# Designing a minibinder for DksA

The target is the RNA polymerase-binding transcription factor DksA, from Pseudomonadota.

Target sequence: MSEPITLPEGYQPSEEETYMNDYQLEFFRRRLLAWKNELQQEENHASELLQENDWRQADDVDRASLESDTTLELRTTERYHKLIKKIDEALERIQDGSFGYCDETGEEIGLKRLLARPIATLSIEAKERQERLEKQHRKS

Starting binder: SELVDKLIKDAMEYLDLVKAFIGDDDEELGVLILAAYLILVKMRKSKNPEKYLRDVVELMEKIVERVRERAEAQ

This is the structural model for those sequences.
């Protein structure tokens, strides 16, 4: 009973079924795993491109330009790793039964929000509150 | 090379528009946009920029598709 669930071909989560039933959870699990795999492949490919030396010559490389490229590479790598970590956390929430429910309120996050952002952990209301606090710190 | 320069400029302008539209609200698009910027910068500095065209096209197609999916979800 705890083994993988076979999804019907073409299955899509809908509001007409029980929220976060076994089919919906398996759908999001597969979507998260596919996304993680794509991100890992993208990161590896980007790293390979950055290591190519088709433009670098000892005396032709502008030091300021090289530093800018290194900063972009580090930001890109950091962003991939942070996103992959959030995907892993979402997969853990599927396993422990908390996926789809707001961390602050316990309310349903909602299918529409999760289809667009499957790593969301807050309802719209809680997210808006968090953004107000962040804006107060930045604007002051 | 003029054709390549125009492609890079047009692609970066599109990425800027998408970034402005989504802000910080879509981490998936954010990663794709940053990866696309990375390849476009490398392409601009390359002695053989045409070798990156396939990679750029594939990333831009993913970005366009994800923008479409986001619009349909709303």
């Amino acid at each position: 009973m705890s083994e993988p669930i076979t999804l019907p071909e073409g299955y899509q989560p809908s509001e007409e079924e029980t929220y976060m039933n076994d089919y919906q959870l398996e759908f999001f699990r597969r979507r998260l795993l596919a996304w993680k795999n794509e991100l890992q492949q993208e990161e590896n490919h980007a790293s390979e491109l950055l290591q190519e030396n088709d433009w670098r010559q000892a005396d032709d490389v502008d030091r300021a330009s090289l530093e800018s490229d290194t900063t972009l590479e580090l930001r890109t790598t950091e962003r991939y790793h942070k996103l992959i970590k959030k995907i892993d956390e979402a997969l853990e929430r599927i396993q422990d039964g908390s996926f789809g429910y707001c961390d602050e309120t316990g309310e349903e996050i909602g299918l529409k929000r999760l289809l667009a952002r499957p790593i969301a952990t807050l309802s719209i209301e809680a997210k808006e509150r968090q953004e107000r606090l962040e804006k107060q710190h930045r604007k002051s | 090379s003029e054709l390549v320069d125009k492609l890079i400029k047009d692609a970066m302008e599109y990425l800027d528009l998408v970034k402005a539209f989504i802000g910080d609200d879509d981490e998936e698009l954010g990663v794709l946009i940053l990866a696309a910027y990375l390849i476009l910068v490398k392409m601009r500095k390359s002695k053989n920029p045409e070798k990156y065209l396939r990679d750029v096209v594939e990333l831009m197609e993913k970005i366009v598709e994800r923008v479409r999916e986001r619009a349909e979800a709303q």

Nothing here was assayed; every structure and every effect on binding is a model's prediction.

## Helix 2 and its neighbours

In what direction, if any, would L34A + D55I + K62F move the binder's affinity for DksA?

Downward, by prediction. The mutations shrink a leucine in helix 2 and make two charged positions in helix 3 hydrophobic. Neither design docks convincingly, so contacts cannot explain the drop. The starting sequence remains the template, the best design so far and the basis of the next variant.

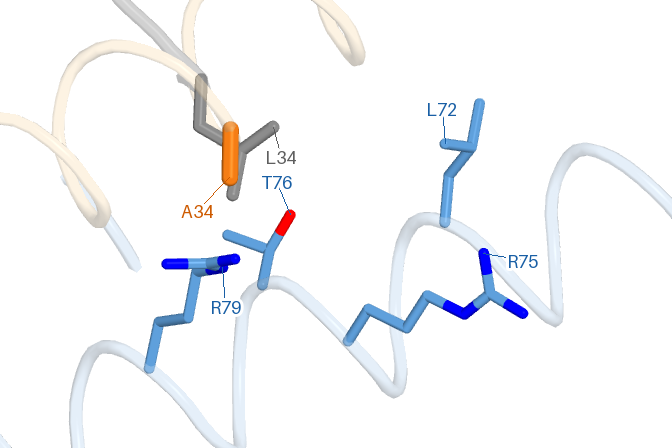
L34A near target L72, R75, T76 and R79, with the old side chain in gray, the new one in orange and target residues in blue. These views use one predicted model apiece and draw its polar contacts as dashes; the discussion ignores those that don't recur across predictions.

Is K42D, in the binder's helix 2, worth making?

Probably not; binding is predicted to fall. A long, positive side chain becomes short and negative, but with no reliable placement before or after, its partners are unknown. The template keeps K42.

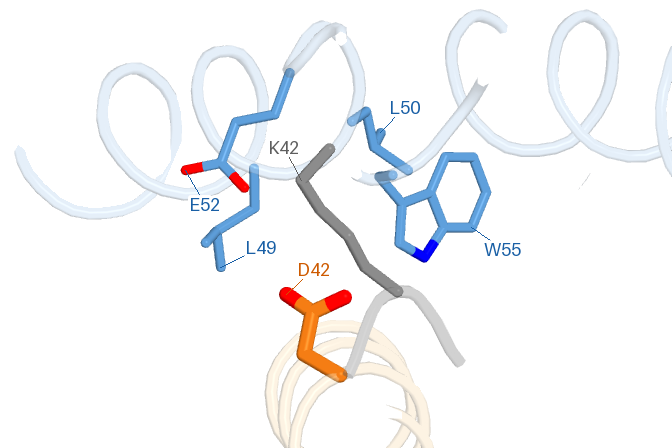
K42D with target L49, L50, E52 and W55.

If L34V + I39V + S46H is introduced, does binding go down?

Yes, it is predicted to drop. Two hydrophobic side chains in the binder's helix 2 get smaller, and the following loop gains a histidine. The complex is still too uncertain to single out a cause, and the variant is set aside.

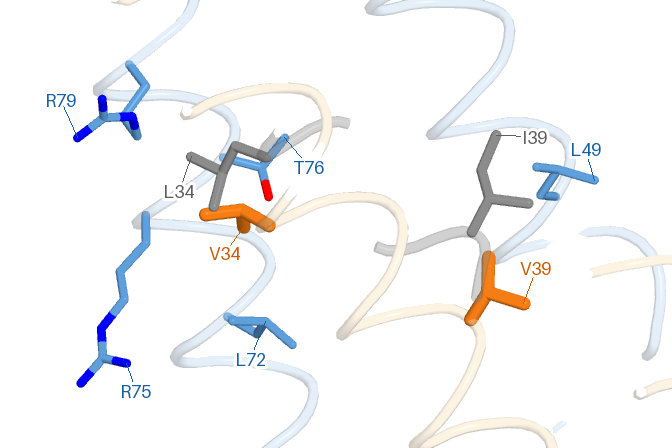
L34V and I39V with target L49, L72, R75, T76 and R79.

Should E27L + Y37F + S46V be considered a downgrade from the template?

Yes, a predicted downgrade. Each mutation removes a polar group, two from the binder's helix 2 and one from the following loop. The greasier surface yields no dependable binding mode, and the template stands.

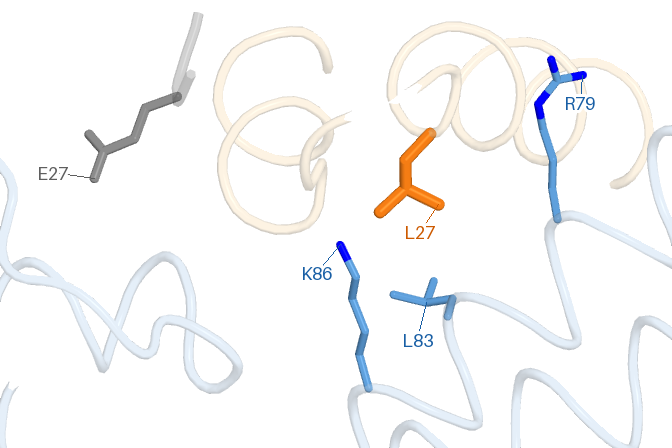
E27L with target R79, L83 and K86, the old binder laid onto the new pose.

Which way, if any, would K6E + K47F + D55S shift binding?

Neither way; predicted binding stays about level. This variant does have a describable interface. In the binder's loop, F47 lies against target D54, W55 and R56 and forms a backbone-to-backbone hydrogen bond with D54. Binder S55 hydrogen-bonds to target H45, while E6, in helix 1, has no consistent partner. These contacts bring no clear advantage, so the template is unchanged.

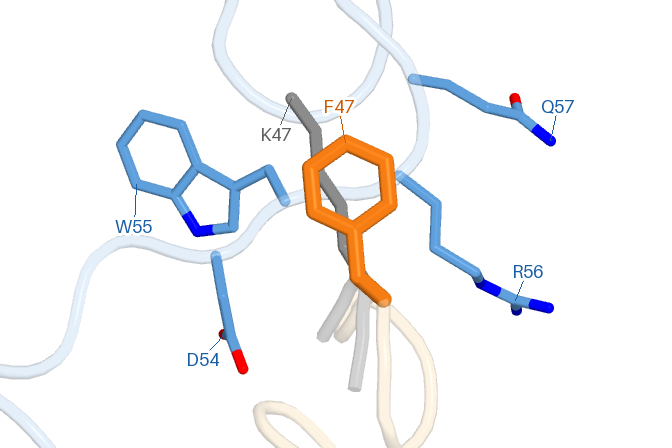
K47F with target D54, W55, R56 and Q57.

Is D55I worth making by itself?

Probably not; weaker binding is expected. Isoleucine at this position in the binder's helix 3 cannot form a side-chain hydrogen bond as serine did in the previous variant. That may matter, though the docking is too uncertain to tell. D55 stays.

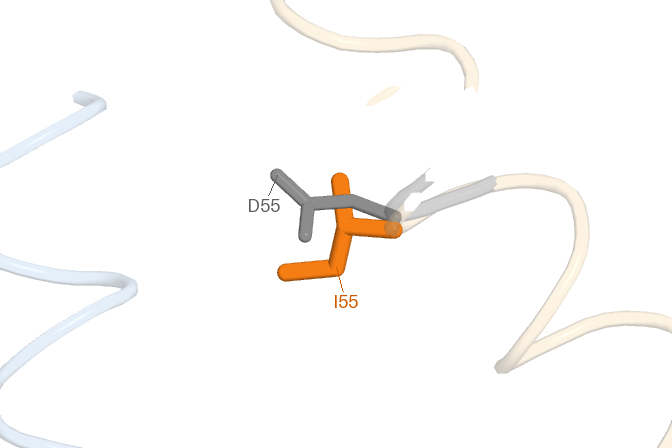
D55I, with the old binder laid onto the new pose and no target residue close enough to draw.

Does V31W lower binding?

Yes, according to the prediction. Tryptophan adds a broad aromatic surface to the binder's helix 2, but the binder still finds no trustworthy position, so the reason is unresolved. V31 stays.

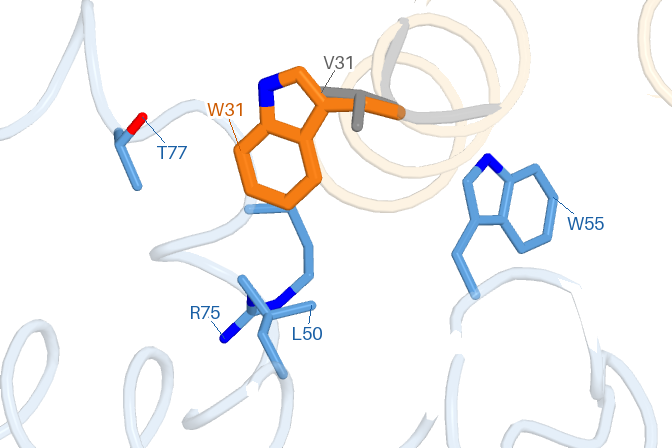
V31W with target L50, W55, R75 and T77, the old binder laid onto the new pose.

## The middle of helix 2

Is A35H a step down from the template?

No, it is a large predicted upgrade. Where the alanine version had no settled placement, binder H35 nestles among target E42, H45, A46, T76 and Y80 and hydrogen-bonds to H45 and Y80. Histidine offers a flat ring for packing and two nitrogens for hydrogen bonding. By touching two helical stretches of DksA at once, it plausibly fixes the register of the whole binder. This variant becomes the template.

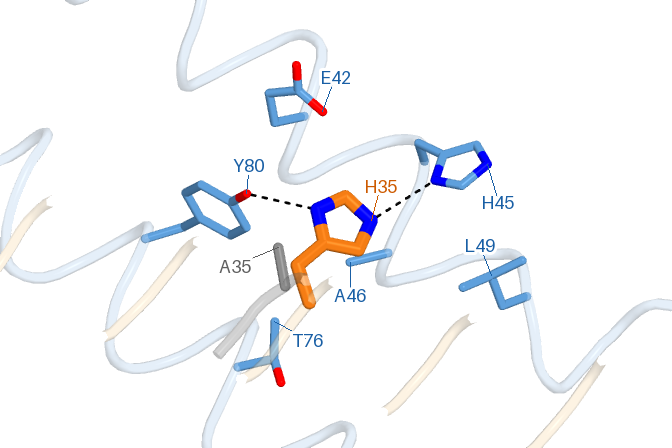
A35H with target E42, H45, A46, L49, T76 and Y80.

In what direction would L38Y + K45S + K51R take binding?

Sharply downward, in the prediction. Binder Y38 keeps the leucine's packing against target A46, L49, L72 and E73, adding contact with D69 and a hydrogen bond to the backbone of L50. At the end of helix 2, however, S45 loses the lysine's hydrogen bond to target S65 and salt bridge to D69. In helix 3, R51 pairs with target E52 but no longer D54, and binder K42 also lets go of D54 and W55. The lost charge pairs may outweigh the gains, though no mutation is isolated. The template stands.

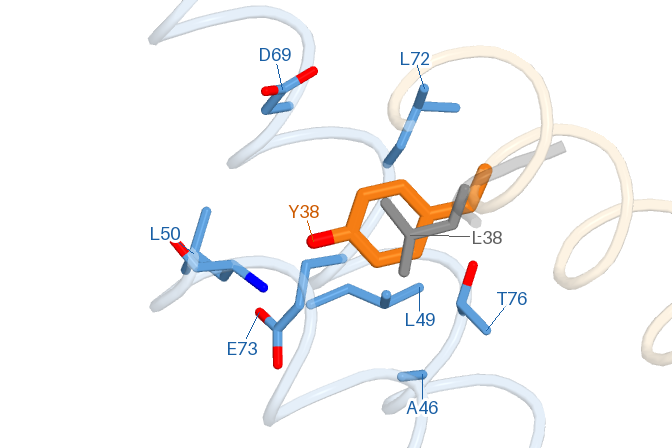
L38Y with target A46, L49, L50, D69, L72, E73 and T76.

## From helix 2 into the loop

Is L34K + K45R + K47F worth adopting?

Probably not; a steep fall in binding is predicted, and the docking becomes unreliable. In the template, binder L34 rests against target R75, T76 and R79, so a lysine there would put positive charge beside two arginines. That is a plausible cause, but binder K45's links to target S65 and D69, and K47's packing along D54 to R56, are altered at the same time. All three original residues stay.

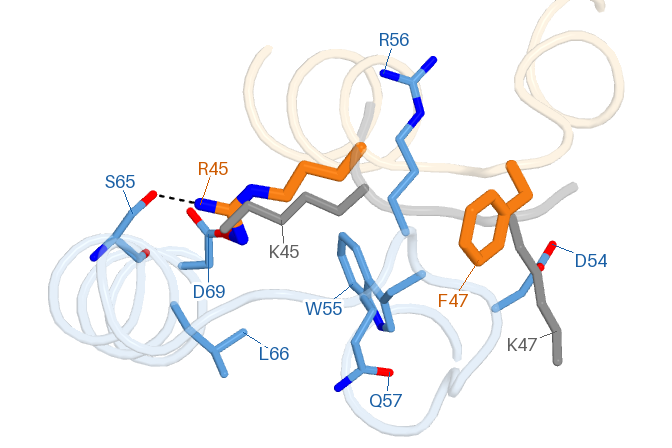
K45R and K47F with target D54, W55, R56, Q57, S65, L66 and D69.

If K42I goes in, does binding drop?

Yes, heavily, by prediction. Binder K42 makes a salt bridge with target D54, hydrogen-bonds to the backbone of E52 and lies against W55. With isoleucine, no credible pose remains. This acidic loop of DksA seems to need both lysine's reach and its positive tip, which would also fit the earlier decline with aspartate. K42 is kept.

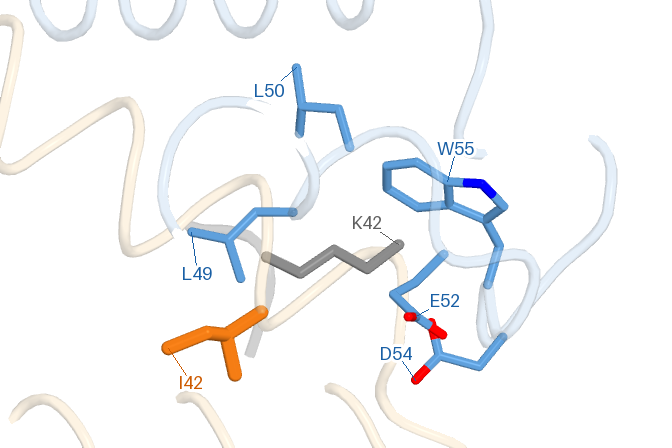
K42I with target L49, L50, E52, D54 and W55, the variant laid onto the earlier design's pose.

Should K47R count as a downgrade?

No, it is predicted to be essentially a lateral move. In the binder's loop, arginine preserves the backbone hydrogen bond with target D54 and the packing along D54, W55 and R56. It adds hydrogen bonds to the backbone of N53 and W55, perhaps too exposed to water to gain much. The template keeps lysine.

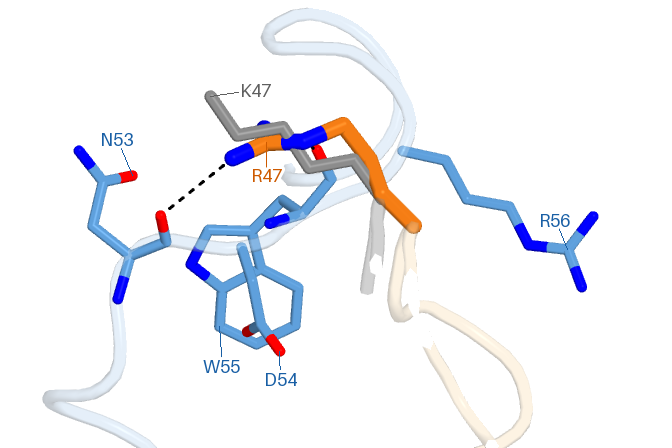
K47R with target N53, D54, W55 and R56.

## The flanks of the interface

Where would E28R + K51E + K62R move binding?

Far downward, the prediction says. Early in the binder's helix 2, R28 still touches target W35 and gains a salt bridge with E38. In helix 3, R62 keeps the lysine's bridges to target E38 and E42. Binder E51, though, loses both bridges to target E52 and D54, and neighbouring Y52 slips off D54. Placing an acid by this acidic loop is the likeliest cause, although it is not tested alone. The variant is dropped.

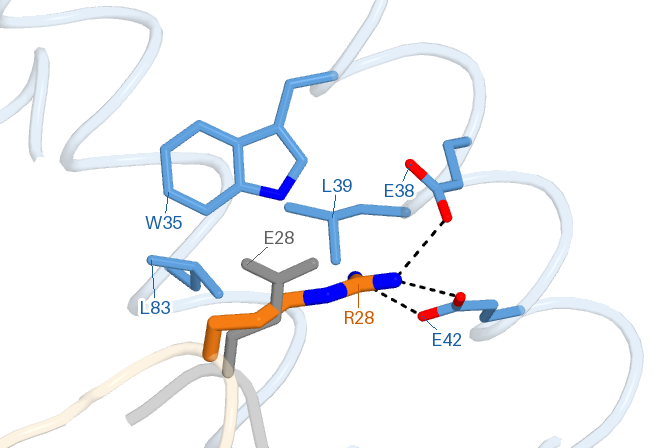
E28R with target W35, E38, L39, E42 and L83.

Is D26S + V41A + K47R worth taking?

Probably, yes; a gain in binding is predicted. In the loop before helix 2, binder D26 had no steady partner, whereas S26 makes a backbone hydrogen bond to target R79. Binder position 41 only grazes the target as either valine or alanine, and R47 again bonds to the backbone of target N53 and W55. Elsewhere, binder V31 gains packing on target T76, and binder E28 hydrogen-bonds to W35 while nearing the like-charged E38.

K47R alone was neutral, which suggests that the gain involves D26S, V41A or the combination. All three mutations enter the template.

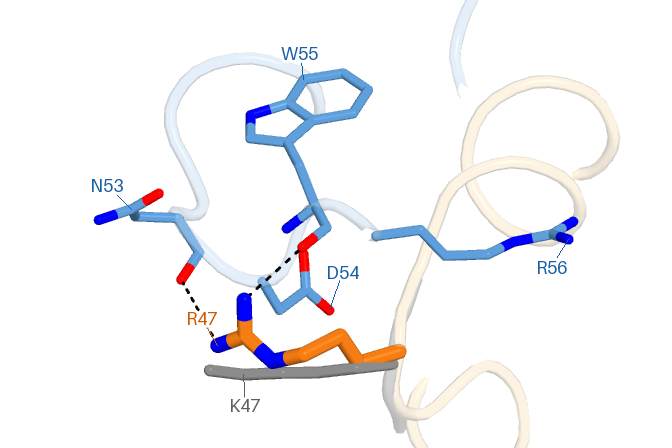
K47R with target N53, D54, W55 and R56.

## The face of helix 2

Does G30K + L32A + L38V bring binding down?

Yes, a large drop is predicted. Binder K30 sets a positive charge near target R79, which glycine only brushed, and A32 gives up a faint contact with Y80. Binder V38 still reaches target L49, L50 and L72 but loses A46 and E73. Binder E27 also trades its salt bridge with target R117 for one with R79. Repulsion and thinner packing could both contribute, and the template stands.

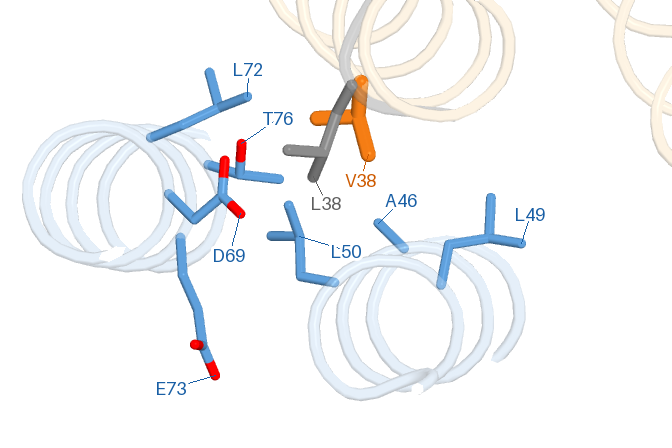
L38V with target A46, L49, L50, D69, L72, E73 and T76.

Would H35I be a downgrade from the template?

Yes, a severe one by prediction, with no reliable docking left. Isoleucine is bulkier than the original alanine, but like alanine it lacks a ring and cannot hydrogen-bond through its side chain to target H45 and Y80. The site appears to need histidine's shape and polarity more than hydrophobic bulk. Binder H35 stays.

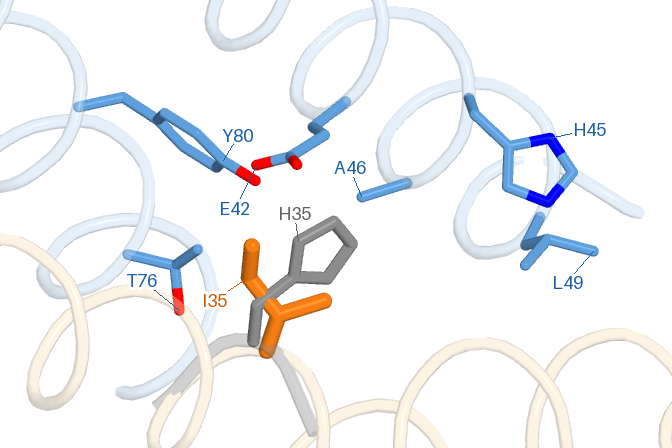
H35I with target E42, H45, A46, L49, T76 and Y80.

In what direction would H35I + L38R + I39T send binding?

Steeply downward in the prediction, again without a dependable pose. Binder L38 and I39 both pack on target L49 in the template, and polar replacements would be expected to suit that surface poorly. Yet H35I alone already undoes the pose, so little can be learned about the other two mutations. None is kept.

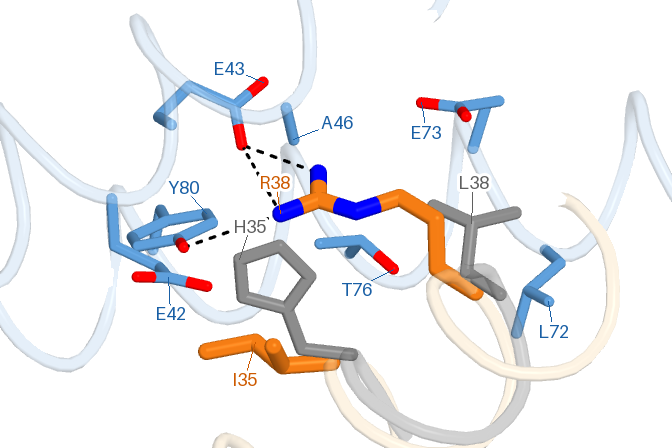
L38R and H35I with target E42, E43, A46, L72, E73, T76 and Y80.

Is E27Q + E28Q + Y37K worth pursuing?

Probably not; binding is predicted to fall a long way. Binder E27 forms salt bridges with target K86 and R117, while neutral Q27 merely skims R79 and R117. Binder Q28 keeps its hold on target W35 and adds packing on L83, and position 37 hardly meets L72 either way. Binder V31, L38 and I39 each lose a packing contact too. Losing the bridges may loosen the whole helix, though the three mutations are not separated. The template stands.

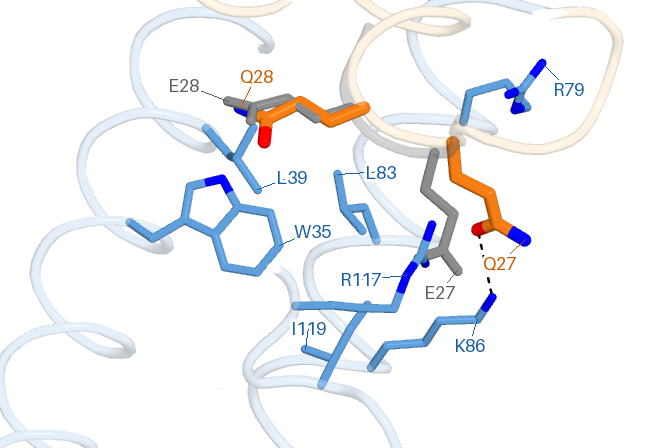
E27Q and E28Q with target W35, L39, R79, L83, K86, R117 and I119.

## What DksA wants from a binder

The best design carries D26S + A35H + V41A + K47R. It has a confidently modelled interface and is predicted to bind far better than the start.

Final binder: SELVDKLIKDAMEYLDLVKAFIGDDSEELGVLILHAYLILAKMRKSRNPEKYLRDVVELMEKIVERVRERAEAQ

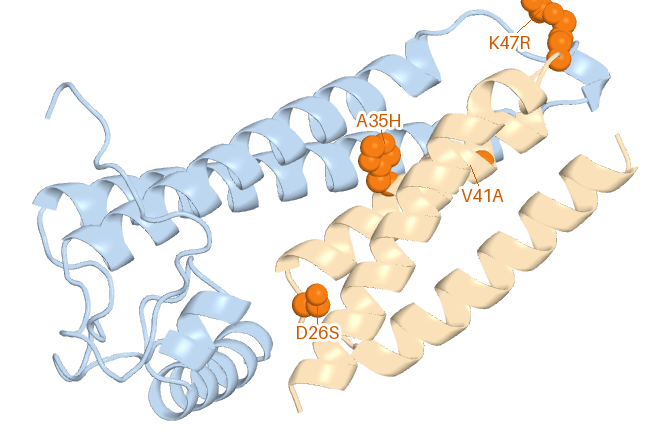
The whole final complex, with DksA in pale blue, the binder in pale orange and side chains that differ from the start as orange spheres.

The predictions most clearly favor two binder residues, each supported by single mutations: histidine at 35, hydrogen-bonding to target H45 and Y80, and lysine at 42, reaching target D54 and W55. Around H35, medium-sized hydrophobic side chains at 31, 34, 38 and 39 cover the target's helices, including L49, L72 and T76.

With less certainty, since the mutations came in groups, the predictions favor complementary charges at the edges. Binder E27 meets target K86 and R117, while binder K45 meets D69 and K51 meets E52. Binder K62 and R66 face target E38. Position 47 accepts lysine or arginine, and serine at 26 and alanine at 41 belong to the best combination.

The predictions argue against replacing H35 or K42 with aliphatic side chains. They also suggest avoiding acids beside the target's E52 to D54 loop, positive charges beside its R75 and R79, and trading established salt bridges for extra contacts elsewhere.